Scientist: The target is a DUF1488 family protein from Comamonas: MDQMDAGATYAMSPRRVVFEYQANNEARSAAISGDALERLTGAKDLAGAQQSLEAYRAHWQEIHGLAATKHDQGQEPVVIRVGDIPAS

The starting nanobody, numbered sequentially along its chain, is: EVQLVESGGGLVQAGESLRLSCAASGSTSSFNRQGWYRQPPGKQREGVAAITSDGDIYYAESVKGRFAISKANAKNTVYLQMNSLRPEDTAVYYCKVIYDIYDYWGQGTQVTVSS

Colleague: All structures and binding effects discussed here are computed, not measured.

Scientist: The first round swaps the binder's CDR3 aspartate for proline, D100P. What happens?

Colleague: It ranks about the same, so the starting design remains the current lead. D100 forms a salt bridge with target R16, which proline only grazes. Meanwhile, binder N32 settles against target V18. Either that salt bridge matters little or the new packing offsets its loss.

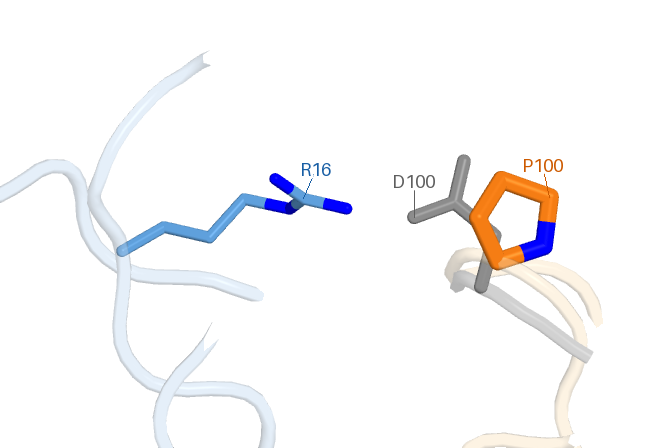
D100P beside target R16, with the old side chain gray, the new one orange and target residues blue. In every panel, a dashed line is a polar contact in that particular model; the text goes by what most predictions agree on, which may be fewer bonds.

Scientist: What about N32E/Y58N, in CDR1 and CDR2?

Colleague: That pair is a poorer predicted binder and is dropped. E32 gains a hydrogen bond to target T9. However, Y58 lies against the target's A6 and G7 and hydrogen-bonds to the A6 backbone, whereas the shorter asparagine hardly reaches them. Losing the ring is a plausible cause, though the two swaps aren't separated.

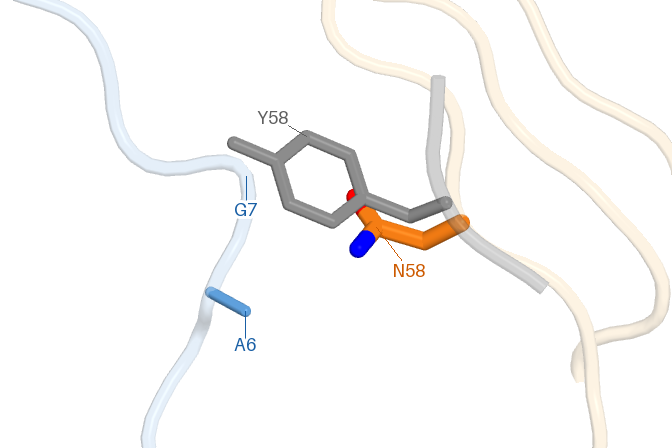
Y58N with target A6 and G7.

Scientist: And T52V, in CDR2?

Colleague: Predicted binding is essentially unchanged, and the current lead stays. Threonine rests against target G7 and T9, while the similarly shaped valine keeps only G7. Binder D103 also comes near the like-charged target E76. The threonine hydroxyl seems dispensable.

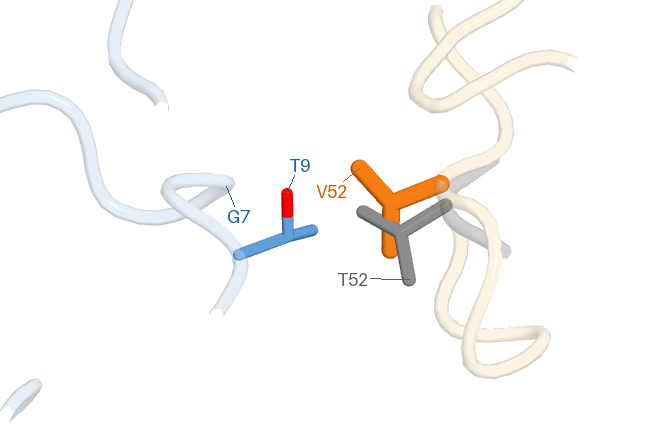
T52V with target G7 and T9.

Scientist: How does S30G/I101V fare?

Colleague: It is predicted to bind better and becomes the current lead. Binder position 30, in CDR1, has no lasting target contact with either residue. In CDR3, V101 keeps isoleucine's backbone hydrogen bond to target S29 and its packing against A31 and P77, and adds target A30. Binder N32 also meets target V18. The smaller valine may sit more snugly, but the glycine could contribute through loop shape.

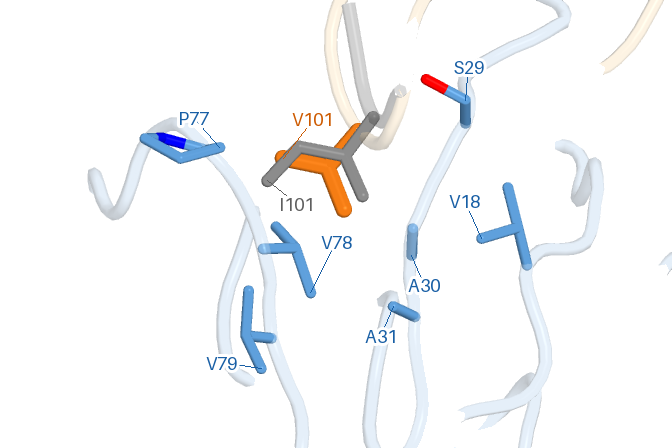
I101V among target V18, S29, A30, A31, P77, V78 and V79.

Scientist: What does Y58F/K96N do?

Colleague: It ranks far worse and is set aside. No reliable bound arrangement emerges, so only the old contacts can guide us. Phenylalanine lacks the hydroxyl that tyrosine can offer the target's A6 backbone. In CDR3, K96 forms a salt bridge with target E20 and a hydrogen bond to the A27 backbone, and asparagine has neither its charge nor its reach. Either loss could matter.

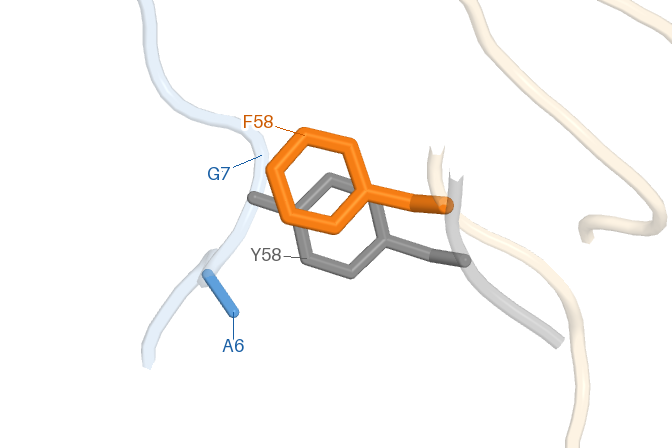
Y58F with target A6 and G7.

Scientist: And the charge-preserving swaps D54E/K96R?

Colleague: The result is a much poorer predicted binder, with no dependable placement on the target, so the current lead holds. D54, in CDR2, only skims target T9, which makes position 96 the likelier culprit. Arginine's broad, flat tip may not fit where lysine reaches both target E20 and the A27 backbone, but that is an inference from a paired change.

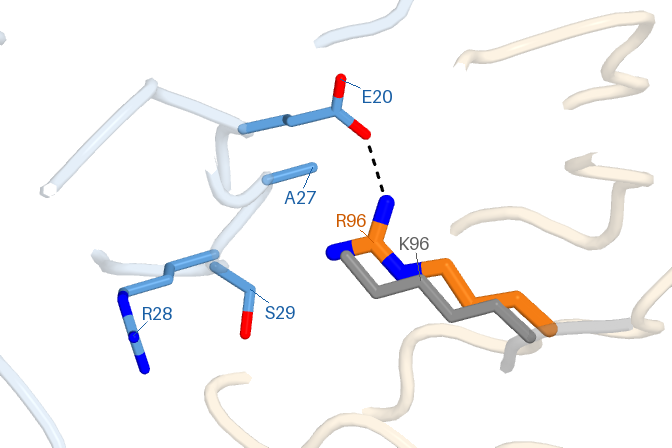
K96R with target E20, A27, R28 and S29.

Scientist: What comes of R33I/T52N?

Colleague: It is predicted to bind far more weakly and isn't kept. Its position on the target is uncertain. R33, in CDR1, forms salt bridges with target D5 and E20, lies against G7 and hydrogen-bonds to that glycine's backbone. Isoleucine's side chain can make none of those polar links. I suspect that loss most, although asparagine could also disturb the packing of binder position 52 against target G7.

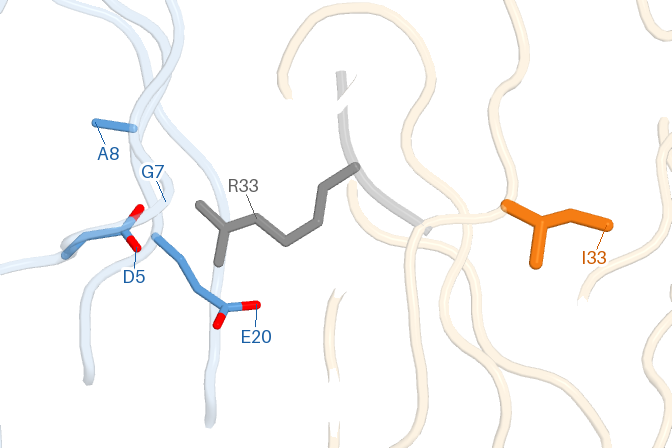
R33I laid onto the earlier design's pose, with target D5, G7, A8 and E20.

Scientist: What about Y58E by itself?

Colleague: It ranks worse, so tyrosine stays. Glutamate still touches target A6, and a hydrogen bond to the G7 backbone replaces the one to A6. But it loses the packing against G7 and brings a negative charge close to target D5. This target loop appears to prefer a neutral ring to an acid.

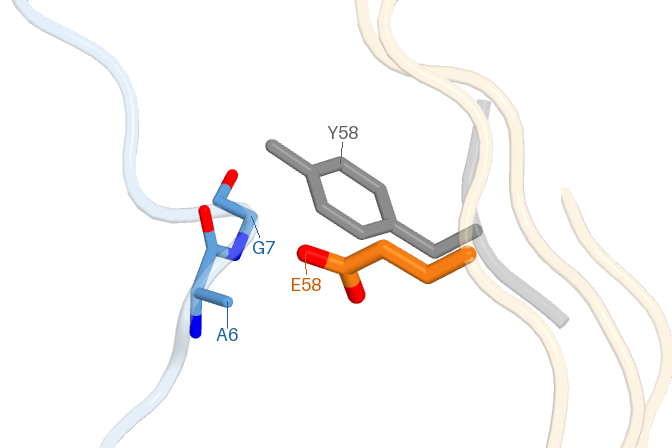
Y58E with target A6 and G7.

Scientist: Back in CDR3, how does Y102R do?

Colleague: It is predicted to bind more tightly and takes over as the current lead. Tyrosine simply rests on target P77. Arginine preserves that contact and adds a salt bridge to neighbouring E76, probably because it offers both a long stem for packing and a charged tip. Binder D100 loses its salt bridge to target R16, again suggesting that this pairing is expendable.

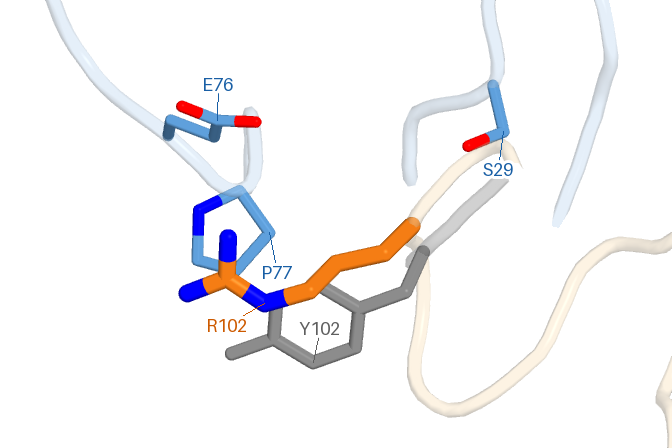
Y102R with target S29, E76 and P77.

Scientist: What is the outcome for N32W/I98L?

Colleague: That variant is predicted to bind far worse and is discarded, with no trustworthy complex to inspect. In the current lead, N32 sits against target V18, and I98, in CDR3, against target S29. Tryptophan is much bulkier than asparagine, and leucine branches at a different carbon from isoleucine. Either might spoil a close fit along these target strands.

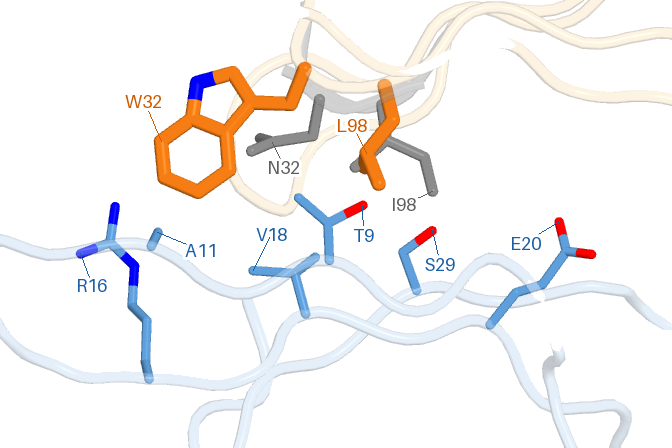
N32W/I98L with target T9, A11, R16, V18, E20 and S29.

Scientist: And R102N?

Colleague: Asparagine makes a poorer predicted binder, so arginine remains. The salt bridge to target E76 disappears, and the short side chain only brushes target S29 and P77. Binder D103 also stops packing against target R28. Salt bridges return from binder R45 to target E26 and from binder D100 to target R16, but apparently don't compensate. Where a salt bridge sits seems to matter more than how many there are.

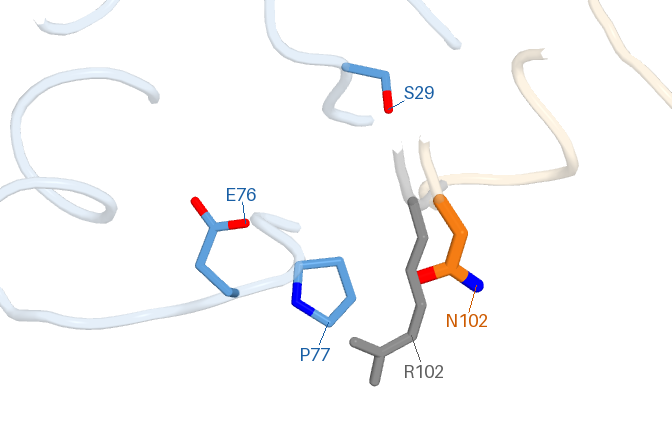
R102N with target S29, E76 and P77.

Scientist: What happens with S53N, in CDR2?

Colleague: It ranks worse and isn't carried forward. Serine and asparagine both make only glancing contact with target T9, so the contacts don't explain the decline.

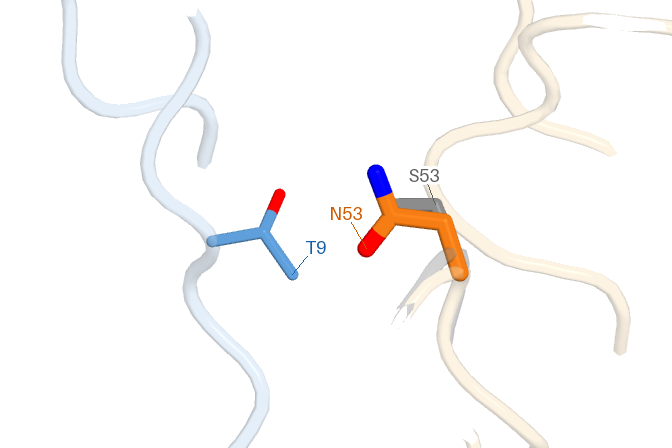
S53N with target T9.

Scientist: How about K96R/I98L together?

Colleague: Predicted binding is much weaker, with no well-defined complex, and the current lead stands. The swaps alter the lysine that reaches target E20 and A27 and the isoleucine beside target S29. Each has also appeared in another pair that fared badly. That suggests this stretch of CDR3 needs precise shapes, though neither swap is tested alone.

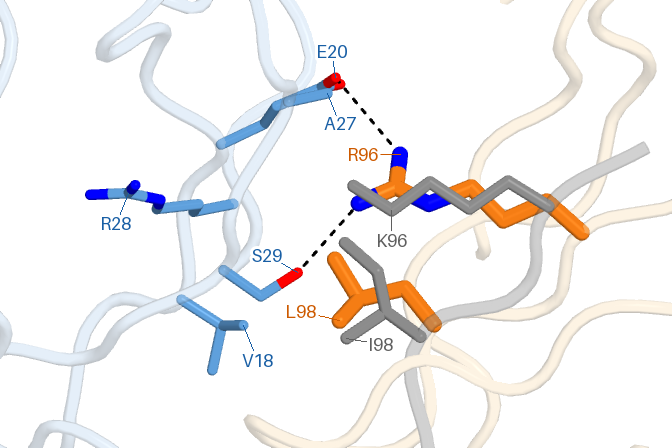
K96R/I98L with target V18, E20, A27, R28 and S29.

Scientist: What does N32D/D56N give?

Colleague: A better predicted binder, which becomes the current lead. D32 lies against target V18 just as asparagine does, and position 56, in CDR2, has no persistent target contact before or after. In effect, a negative charge moves from CDR2 to CDR1 with little change in shape. The contacts don't account for the gain, and neither swap can be credited alone.

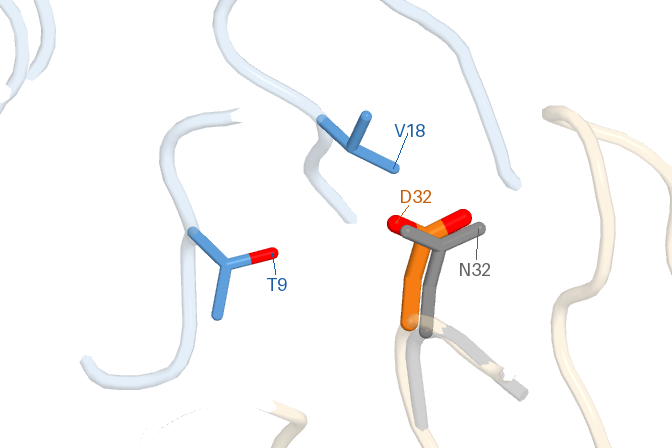
N32D with target T9 and V18.

Scientist: And T52S/R102I?

Colleague: It ranks far worse and is left behind. Serine trades threonine's packing against target G7 and T9 for a hydrogen bond to the G7 backbone. Isoleucine loses the salt bridge to target E76 and only grazes S29, E76 and P77. Binder D103 also ends up near the like-charged target E20. Losing arginine probably contributes, as R102N suggests, but serine may share the blame.

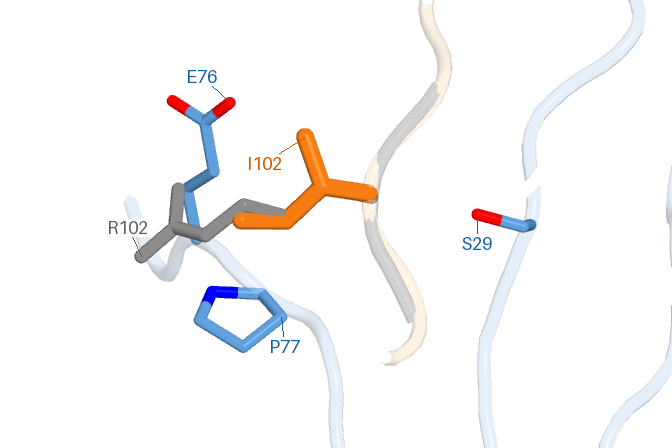
R102I with target S29, E76 and P77.

Scientist: What about V101Y?

Colleague: It is predicted to bind much more weakly, so valine stays. Tyrosine keeps the backbone hydrogen bond to target S29 and the packing against A31 and P77. It loses target A30, but reaches V79 and R16, even hydrogen-bonding to the latter. Those extra contacts bring no net benefit. With isoleucine workable and valine in the current lead, the site seems to suit a compact aliphatic side chain better than a large ring.

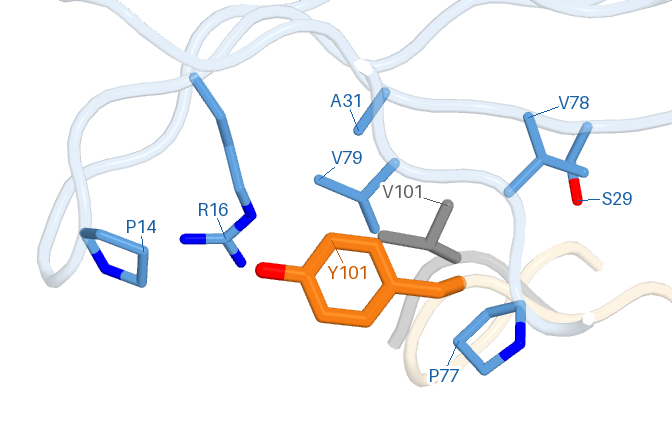
V101Y among target P14, R16, S29, A31, P77, V78 and V79.

Scientist: How does S53E/D100S turn out?

Colleague: It is a far poorer predicted binder and isn't kept. E53 skims target T9 and Y10, where serine skims only T9. Binder position 100 just brushes target P77 with either residue. These contacts don't explain such a large drop. Since S53N also ranks worse and D100P is tolerated, position 53 may need to stay small, though this pair can't establish that.

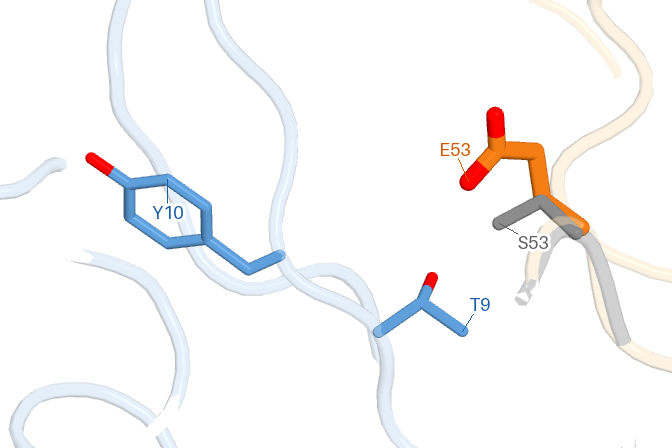
S53E with target T9 and Y10.

Scientist: Which design comes out best overall?

Colleague: The one carrying S30G/N32D/D56N/I101V/Y102R. It ranks far better than the starting design, and its interface is predicted with confidence. Its sequence is: EVQLVESGGGLVQAGESLRLSCAASGSTSGFDRQGWYRQPPGKQREGVAAITSDGNIYYAESVKGRFAISKANAKNTVYLQMNSLRPEDTAVYYCKVIYDVRDYWGQGTQVTVSS

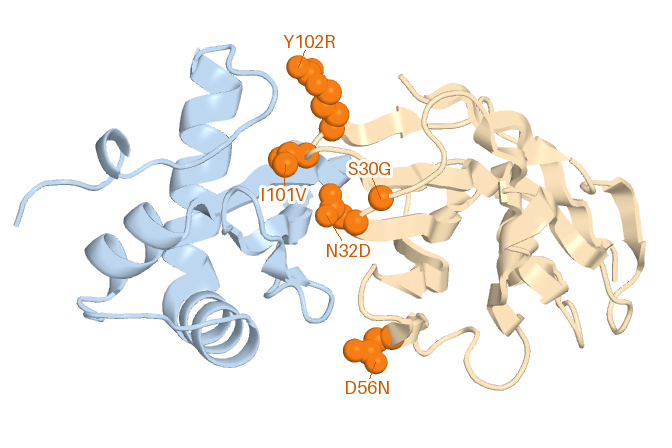
The whole final complex, with the target pale blue, the binder pale orange and side chains that differ from the start as orange spheres.

Scientist: So what does this target want from a binder?

Colleague: The predictions favor positive side chains placed against its acidic residues. Binder R33 pairs with target D5 and E20, K96 with E20, R45 with E26, and R102 with E76. Arginine at 102, which also packs against target P77, has the clearest support from single swaps. Every variant altering R33 or K96 ranks far worse, though always with a second swap present.

Around those charges, they favor close packing and hydrogen bonds. Binder Y58 covers target A6 and G7, with threonine or valine at 52 beside G7. Compact V101 sits against target A30, A31 and P77. Target S29 packs against binder I98 and hydrogen-bonds to D103 and the V101 backbone. Binder D32 rests on target V18, while framework residues Y37 and Q44 hydrogen-bond to target E20 and N25. The salt bridge from binder position 100 to target R16 appears optional.

The predictions argue against an acid at binder position 58, a large ring at 101, a short neutral residue at 102 and anything larger than serine at 53. More tentatively, they also disfavor bulk at 32 and even conservative replacements for K96 and I98.